Student: The target is Flavodoxin-like domain-containing protein, a bacterial protein, and the binder is a small designed protein.
Target sequence: MKTKIILTALTAMMITHDGLNAQTAKAPKKMLVAYFSHSGNTRTVAEQIREATGADIFEIEPAAAYPTNYQAVVDQAKKEVNSGFKPALKSKPENLGKYDIIFVGSPCWWYTIAPPVATFLSSYDLSGKTIAPFMTHEGSRMGHSEADIKKLCAGATLLPGLPVRGGSVQEAAPEVAKWLRRIGVIE
Starting binder: MKEKFTEEELKNAKKFLKENIEYFDENGDPKGEPIVSGDSDEKEKKRFLRVLKYVFLENGEEFLELLK

Predicted structure:
Amino acid sequence: MKTKIILTALTAMMITHDGLNAQTAKAPKKMLVAYFSHSGNTRTVAEQIREATGADIFEIEPAAAYPTNYQAVVDQAKKEVNSGFKPALKSKPENLGKYDIIFVGSPCWWYTIAPPVATFLSSYDLSGKTIAPFMTHEGSRMGHSEADIKKLCAGATLLPGLPVRGGSVQEAAPEVAKWLRRIGVIE
Amino acid sequence: MKEKFTEEELKNAKKFLKENIEYFDENGDPKGEPIVSGDSDEKEKKRFLRVLKYVFLENGEEFLELLK
């Protein structure tokens, strides 16, 4: 229909919003990739999204670093996730309000987003924004992350998320591009 | 012996298994997926899983009872 063609050019006067809305909807969306990465895998995917979209990028960093020992991270993450603890962050993005689309990246920790990402999402009014989540995982895919993000950002539009296996992130750019096309961010 | 585990690792692994037994099968392997995944030091993660497996097998009756 709507794009049945150039018919649009001729029916634009009716208002079918085609010309207006298409130009406005296709006008440059301002985009941010905000992510937490513990060992670099989520950062690799975030950079692939930035390269494919031209988005700005922001690393979500907890003020107190997680331990380097794996068991210590696993134990601390469980306690924090189960209690809803939101660690303080080192910094905040400038001018977050300018962005139309925010990609939000996290490792899958105990089947959901990592606590610093929960801090980021709960620290700002994201009403009216579009959020596109991406998760690095070793089998849990998105886990419960989409539901948890929706609770933290009830006024935002949540797009279908992208799960990427942590062991495969270096080769994920084609999968990232396919996802970005599927959610309508790139052609 | 290929690898020795420290007393601290063994103690911590036993505690971890008791507190998280629902995520492991009867063989002491994680059920289908890593518990914390996606963005971890792979060498550290693999060592921890080996410590957990070792401790599970050394204490099998205790952990099999917890799985009930």
């Amino acid at each position: 229909m709507k794009t049945k063609i150039i018919l649009t050019a001729l029916t634009a006067m009716m208002i079918t919003h085609d010309g207006l809305n298409a130009q406005t909807a296709k006008a440059p969306k301002k985009m941010l990739v905000a992510y937490f990465s513990h060992s670099g895998n989520t950062r690799t995917v975030a950079e692939q999204i930035r390269e494919a979209t031209g988005a700005d990028i922001f690393e979500i960093e907890p003020a107190a670093a997680y331990p380097t020992n794996y068991q210590a991270v696993v134990d601390q993450a469980k306690k924090e996730v189960n209690s809803g603890f939101k660690p303080a962050l080192k910094s905040k993005p400038e001018n977050l309000g300018k962005y139309d689309i925010i990609f939000v990246g996290s490792p899958c920790w105990w089947y959901t987003i990592a606590p610093p990402v929960a801090t980021f999402l709960s620290s700002y009014d994201l009403s009216g924004k579009t959020i596109a989540p991406f998760m690095t995982h070793e089998g849990s895919r998105m886990g419960h992350s989409e539901a948890d993000i929706k609770k933290l950002c009830a006024g935002a539009t949540l797009l279908p998320g992208l799960p990427v296996r942590g062991g495969s992130v270096q080769e994920a750019a084609p999968e990232v591009a396919k996802w970005l096309r599927r959610i309508g961010v790139i052609e | 012996m290929k690898e020795k585990f420290t007393e601290e690792e063994l103690k911590n692994a036993k505690k971890f298994l008791k507190e998280n037994i629902e995520y492991f099968d009867e063989n002491g392997d994680p059920k289908g997926e890593p518990i914390v995944s996606g963005d971890s030091d792979e060498k550290e993660k693999k060592r921890f899983l080996r410590v957990l497996k070792y401790v599970f097998l050394e204490n099998g009756e205790e952990f099999l009872e917890l799985l009930k």

Tutor: Every structure and every binding outcome we discuss is computed, not measured; whether any of these designs really binds is unknown.

Student: Then take the first mutant, leucine in place of Ile35, in the loop between the binder's two helices. Is it predicted to bind the target less or more avidly than the parent, meaning the best design so far?

Tutor: More avidly, by a large predicted margin, so Leu35 is carried forward. Ile35 packs against the target's Trp110. Leu35 keeps that contact, reaches the target's Tyr111 too, and pairs backbone to backbone with Trp110. The two side chains are equally greasy and equal in size, so the gain probably comes from leucine's different branching.

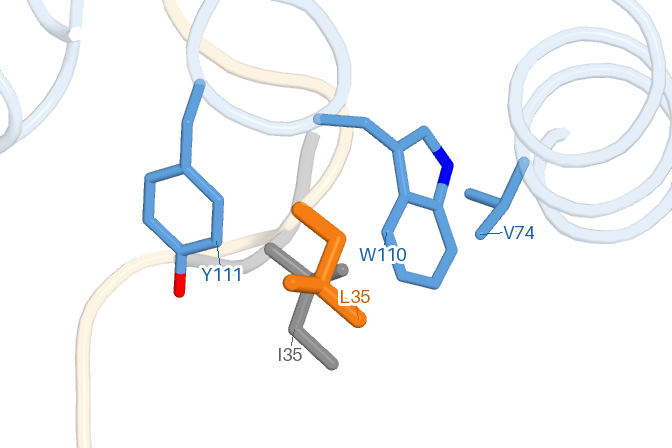
Leucine in place of Ile35, with the old side chain in gray, the new one in orange, and the target's Val74, Trp110 and Tyr111 in blue. Dashes in these pictures mark polar contacts in a single prediction; the description keeps to bonds found in a majority of the models.

Student: The next mutant changes two neighbors in that loop: glutamine in place of Pro34 and proline in place of Leu35. Does the pair weaken or strengthen the binder's predicted grip?

Tutor: It weakens it, plainly, in the predictions, so the parent keeps Pro34 and Leu35. Gln34 leaves the target's Glu138 and lies on Tyr70 instead. Pro35 still pairs with Trp110 but loses Tyr111. On helix 1, Phe16 and Asn20 also lose contacts. Proline is smaller than leucine and may fill the site less well, though the two swaps can't be separated.

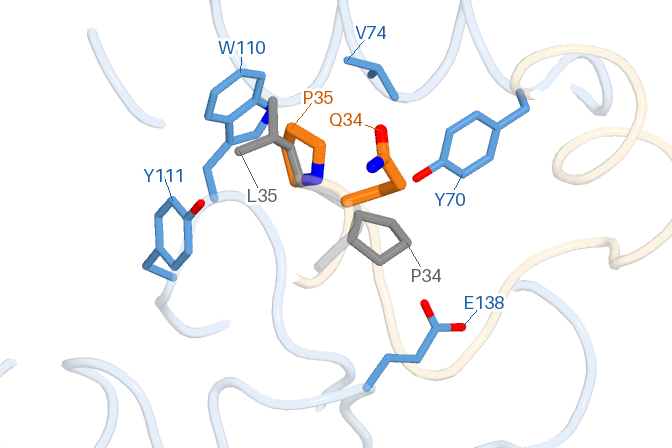
Glutamine in place of Pro34 and proline in place of Leu35, with the target's Tyr70, Val74, Trp110, Tyr111 and Glu138.

Student: Now leucine in place of Pro30, in the loop, together with glutamine in place of Glu44, on helix 2. What does this do to the predicted affinity?

Tutor: It raises it, by a plain predicted step, and both swaps join the parent. Residue 30 has no lasting contact with the target before or after. Glu44 only grazes the target's Thr68, Asn69 and Tyr70, whereas the Gln44 side chain hydrogen-bonds to the backbone of Thr68 and Tyr70 and packs against Tyr70. An uncharged, polar side chain may suit this spot better, but Leu30 could also contribute.

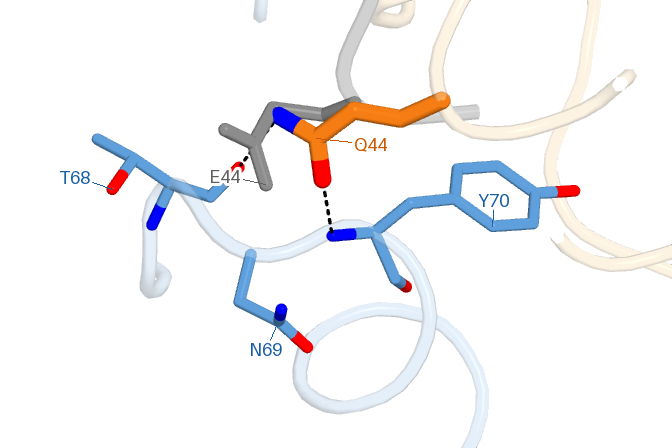
Glutamine in place of Glu44, with the target's Thr68, Asn69 and Tyr70.

Student: Next, glutamine in place of Gly38, further along the loop. Is this mutant predicted to bind more or less avidly than the parent?

Tutor: Far less avidly, according to the predictions; Gly38 stays. Oddly, Gln38 makes more contacts. Its side chain hydrogen-bonds to the target's Asn41 and Glu138 and packs on Thr136, His137 and Glu138, while its backbone bonds to Trp109. What disappears is the glycine's own backbone bond to Asn41. A likely reading is that a bulky side chain disturbs a tight stretch of loop, and the new contacts don't repay it.

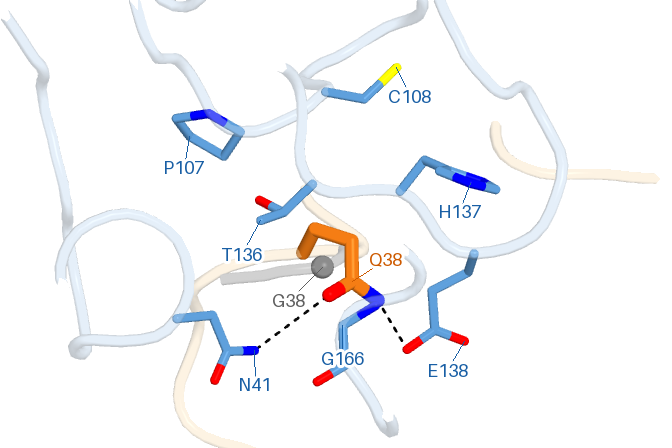
Glutamine in place of Gly38, with the target's Asn41, Pro107, Cys108, Thr136, His137, Glu138 and Gly166.

Student: Another double mutant: serine in place of Glu33, in the loop, and isoleucine in place of Phe48, on helix 2. Does the predicted grip strengthen or weaken?

Tutor: It weakens greatly in the predictions, and neither swap is kept. Glu33 bonds through its backbone to the target's Tyr111 and packs on Glu138, Gly139 and Ser140. Ser33 holds only Gly139 and a side-chain bond to the backbone of Glu138. Ile48 touches Tyr70 and Gln71, just as Phe48 does. Serine's shorter reach may account for part of the loss, but the aromatic ring also goes, so the blame can't be assigned.

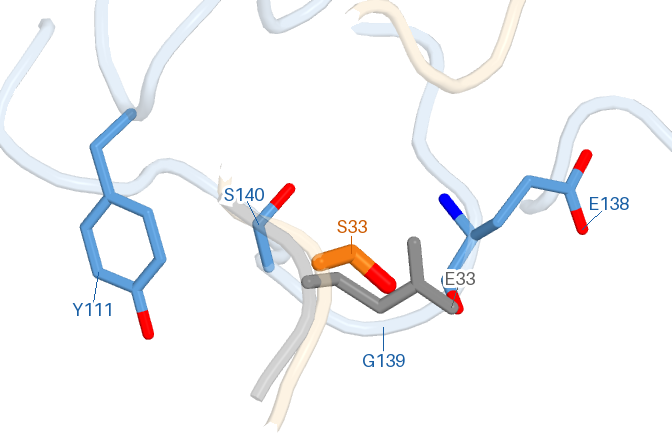
Serine in place of Glu33, with the target's Tyr111, Glu138, Gly139 and Ser140.

Student: What about asparagine in place of Leu35 with alanine in place of Glu42, at helix 2? What happens to the predicted affinity?

Tutor: It drops sharply in the predictions, and the parent is unchanged. Asn35 still packs on the target's Val74 and Trp110, keeps the backbone pairing with Trp110, and even gains a bond to Tyr70. Ala42 removes a negative charge that sits near the target's own negative Glu138, which might have been expected to help. Perhaps a polar side chain is a poor match for the greasy surface under residue 35, but this pair can't prove it.

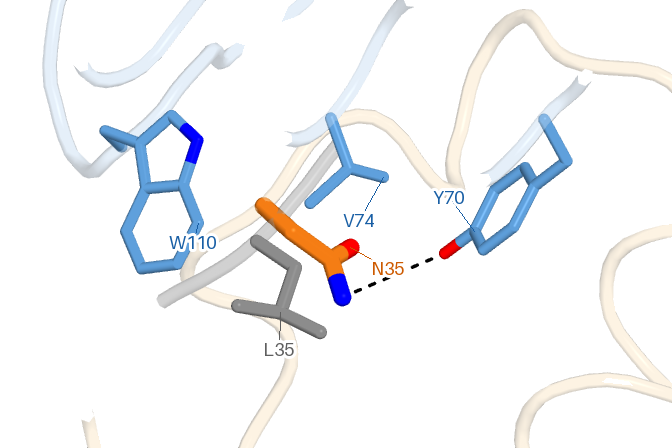
Asparagine in place of Leu35, with the target's Tyr70, Val74 and Trp110.

Student: A single swap now: arginine in place of Lys45, on helix 2. Is it predicted to bind more avidly, or less?

Tutor: Equally avidly, near enough, in the predictions, so Lys45 stays. Both side chains pack on the target's Tyr70, and Arg45 also lies against Glu138. Elsewhere, Ser37 gains a bond to Glu138, while Asn12 and Glu33 each lose a contact. Both residues carry a positive charge, which probably explains why so little changes.

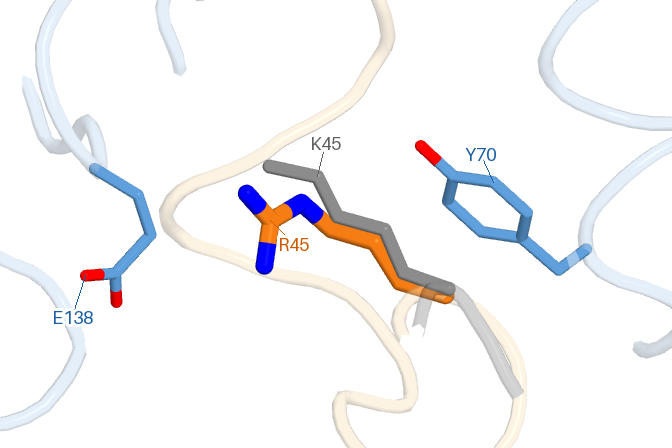
Arginine in place of Lys45, with the target's Tyr70 and Glu138.

Student: Then glycine in place of Lys31, in the loop, and aspartate in place of Glu42, on helix 2. Does that pair strengthen or weaken the predicted grip?

Tutor: It weakens it severely, as predicted, and both are dropped. The contacts don't explain why. Lys31 only skims the target's Tyr111, and Gly31 touches nothing. Asp42 keeps the same unfavorable closeness to Glu138 that Glu42 has. Glycine could make the loop too flexible, but that is a guess.

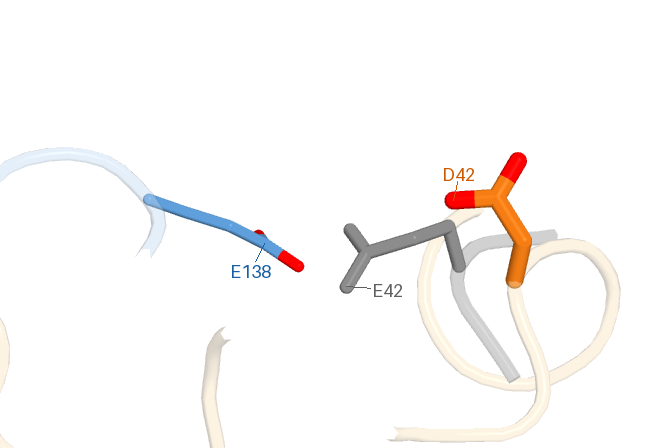
Aspartate in place of Glu42, with the target's Glu138.

Student: Back to residue 33, this time with tyrosine in place of Glu33 and nothing else. What does it do to the predicted affinity?

Tutor: It lowers it, plainly though not drastically, in the predictions. Glu33 remains in the parent. Tyr33 packs on the target's Glu138 but gives up Gly139, Ser140 and the backbone bond to Tyr111. The larger ring probably can't settle where glutamate does.

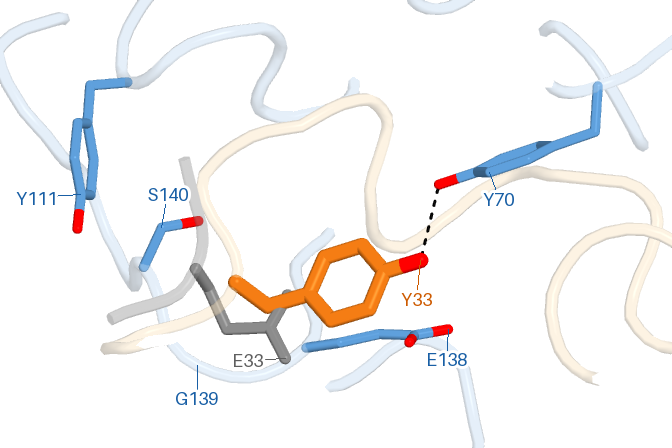
Tyrosine in place of Glu33, with the target's Tyr70, Tyr111, Glu138, Gly139 and Ser140.

Student: On helix 1, methionine in place of Tyr23. Would this mutant be predicted to hold the target more or less avidly?

Tutor: Much less avidly, by the predictions, so Tyr23 stays. Both side chains pack on the target's Trp110, so the contact list hides most of the difference; the only other loss is Glu33's touch on Ser140. The likeliest reason is aromaticity: a flat ring suits tryptophan better than a flexible chain.

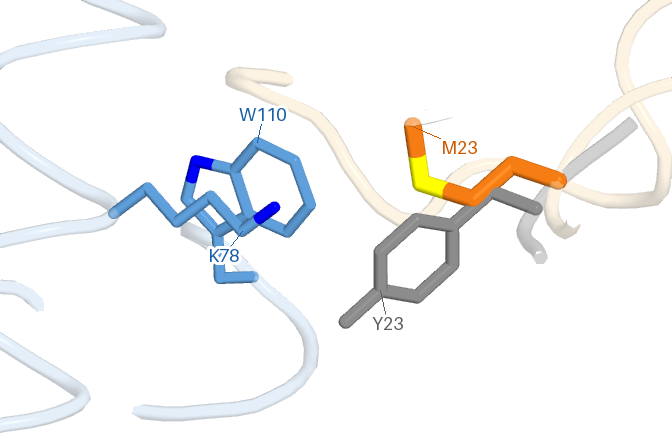
Methionine in place of Tyr23, with the target's Lys78 and Trp110.

Student: And arginine in place of Lys46, on helix 2? Is the predicted grip weaker or stronger?

Tutor: Neither; it is essentially unchanged in the predictions, and Lys46 is retained. Neither side chain has a lasting contact with the target, and the charge is the same, so there is little reason to expect a shift.

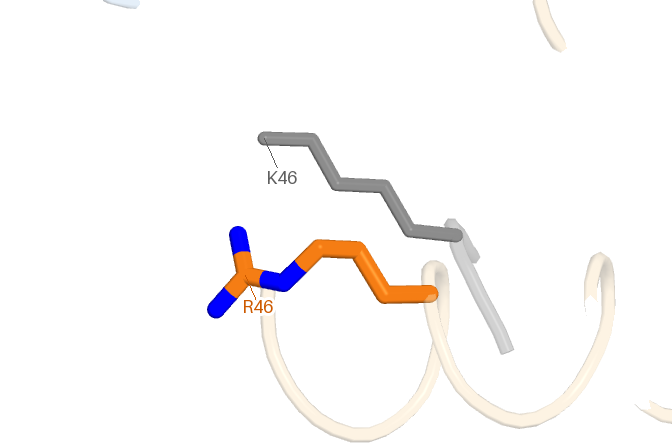
Arginine in place of Lys46, with no target residue close enough to be drawn.

Student: Two loop neighbors again: tyrosine in place of Leu35 and isoleucine in place of Val36. How does the predicted affinity respond?

Tutor: It falls a long way in the predictions, and the parent keeps Leu35 and Val36. Almost every contact survives, and some are added: Tyr35 reaches the target's Tyr70, and Ile36 reaches Ala77. Both new side chains are larger, so crowding is a reasonable suspicion, but the contacts alone don't show it or say which swap matters.

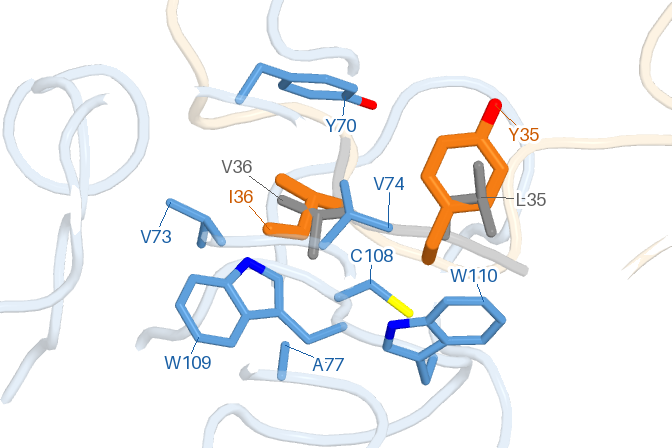
Tyrosine in place of Leu35 and isoleucine in place of Val36, with the target's Tyr70, Val73, Val74, Ala77, Cys108, Trp109 and Trp110.

Student: Next, tyrosine in place of Phe16, on helix 1, with glutamate in place of Ser40, in the loop. More avid than the parent, or less?

Tutor: Far less avid, in the predictions, and neither swap is adopted. Phe16 packs on the target's Val74, whereas Tyr16 shifts to Trp110. Glu40 keeps both of serine's contacts, a backbone bond to Ser39 and packing on Tyr70. Glutamate does bring bulk and charge to a small residue's place, which may hurt, but the two effects are tangled.

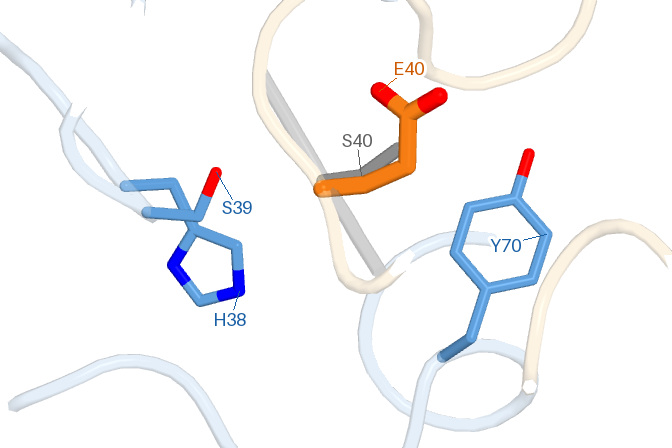
Glutamate in place of Ser40, with the target's His38, Ser39 and Tyr70.

Student: One residue earlier, asparagine in place of Asp39, alone. Does it strengthen or weaken the predicted grip?

Tutor: It weakens it drastically in the predictions, so Asp39 stays. The aspartate side chain bonds to the target's Ser37, Ser39 and Thr42 and to the backbone from His38 through Thr42. Asn39 keeps little more than a brush with Ser39. The two are nearly the same size, so the lost negative charge is the probable cause.

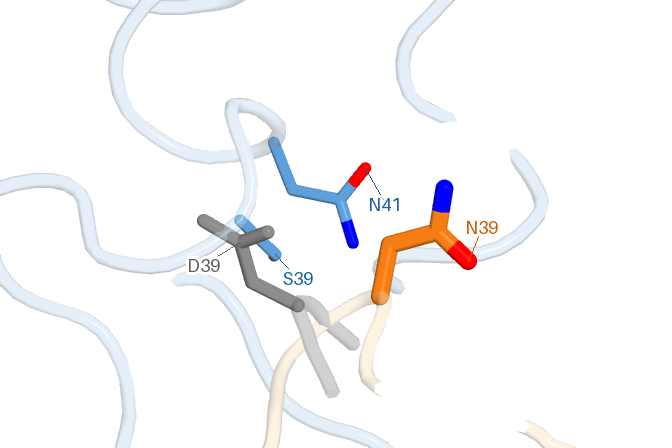
Asparagine in place of Asp39, with the old binder laid onto the new pose and the target's Ser39 and Asn41.

Student: Asparagine in place of Leu35 returns, now with tryptophan in place of Phe48. What is the effect on predicted affinity?

Tutor: A large predicted loss, and the parent stands. Asn35 keeps Trp110 but loses the target's Val74. Trp48 packs on Tyr70 and Gln71, as Phe48 does, while Glu33 lets go of Gly139 and Ser140. Asparagine's polarity is again a plausible culprit, though still not isolated.

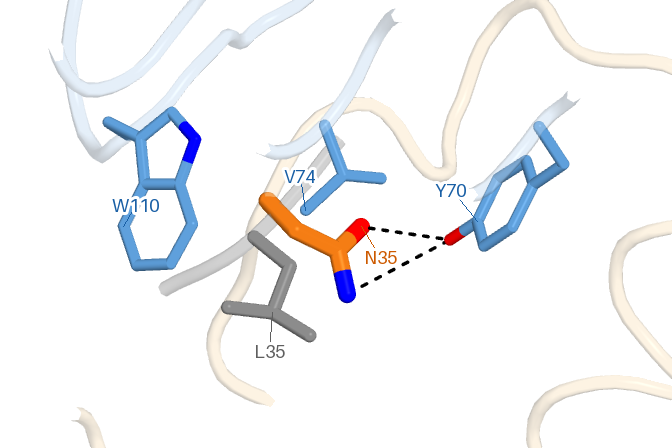
Asparagine in place of Leu35, with the target's Tyr70, Val74 and Trp110.

Student: Now leucine in place of Pro34, on its own. Is it predicted to bind more or less avidly?

Tutor: Far less avidly, in the predictions; Pro34 is kept. In the current parent, Pro34 pairs backbone to backbone with the target's Trp110 and packs on Trp110 and Tyr111. Leu34 has no lasting contact at all. Leucine is greasy too, so proline's rigidity may be what matters.

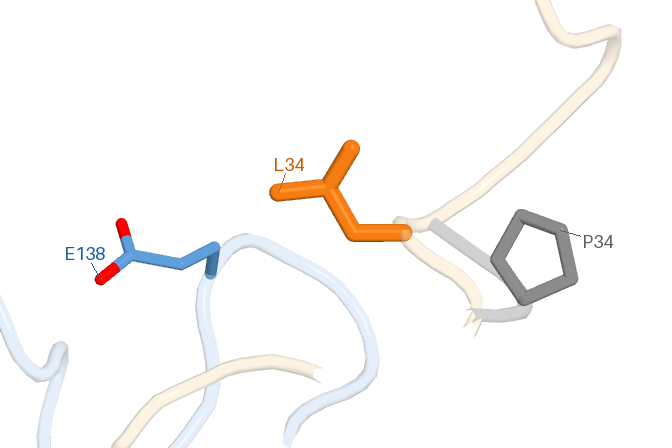
Leucine in place of Pro34, with the old binder laid onto the new pose and the target's Glu138.

Student: Last, tyrosine in place of Phe16 with glutamate in place of Asp39. Does the predicted grip weaken or strengthen?

Tutor: It weakens very strongly in the predictions, and the parent is untouched. The model can't place this mutant reliably, so its contacts can't be read. Glutamate keeps the negative charge but is longer, which may not fit the pocket aspartate fills; Tyr16 may also play a part.

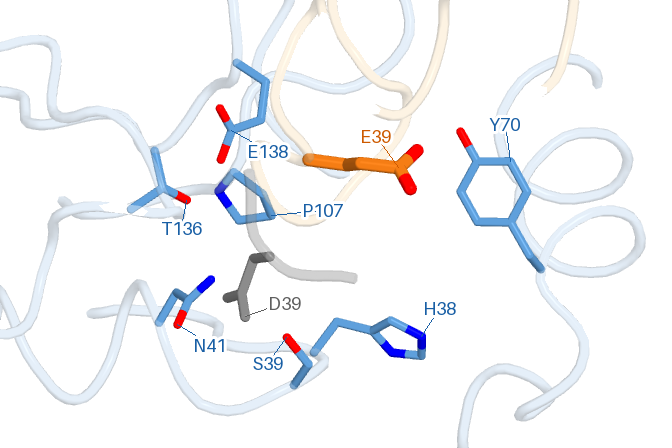
Glutamate in place of Asp39, with the mutant laid onto the earlier design's pose and the target's His38, Ser39, Asn41, Tyr70, Pro107, Thr136 and Glu138.

Student: So which design is the overall best?

Tutor: The one with Leu30, Leu35 and Gln44, predicted to bind far better than the start.
Final binder: MKEKFTEEELKNAKKFLKENIEYFDENGDLKGEPLVSGDSDEKQKKRFLRVLKYVFLENGEEFLELLK

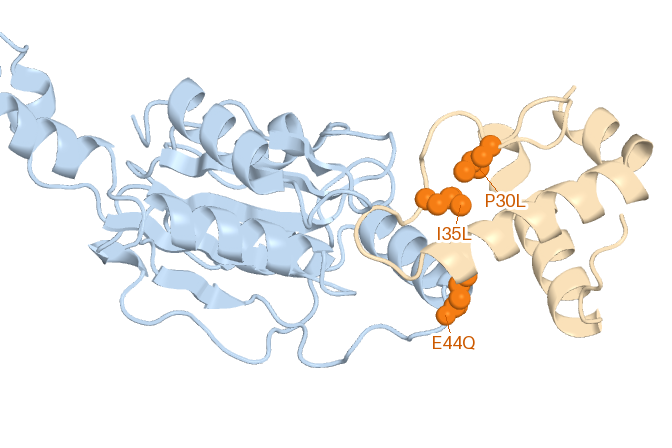
The whole final complex, with the target in pale blue, the binder in pale orange, and the side chains that differ from the start as orange spheres.

Student: What does this target want from a binder?

Tutor: The predictions favor a loop that fits closely. At 39, keep aspartate for the target's Ser37 to Thr42 stretch: losing its charge is costly, and lengthening it looks risky. At 38, keep glycine and avoid bulk. At 34, keep proline. At 35, leucine beats isoleucine; proline, asparagine and tyrosine all appear in losing pairs, so they are suspect rather than condemned. At 33, glutamate is favored over tyrosine, and probably over serine.

On the helices, keep an aromatic ring at 23 for Trp110. Glutamine at 44 looks helpful beside Thr68 and Tyr70, though it arrives with Leu30. Lysine and arginine are interchangeable at 45 and 46. Changes at 16, 31, 36, 40, 42 and 48 are only tried in losing pairs, so leaving those residues alone is the cautious choice. Above all, don't just count contacts: several mutants keep or gain them and are still predicted to bind worse.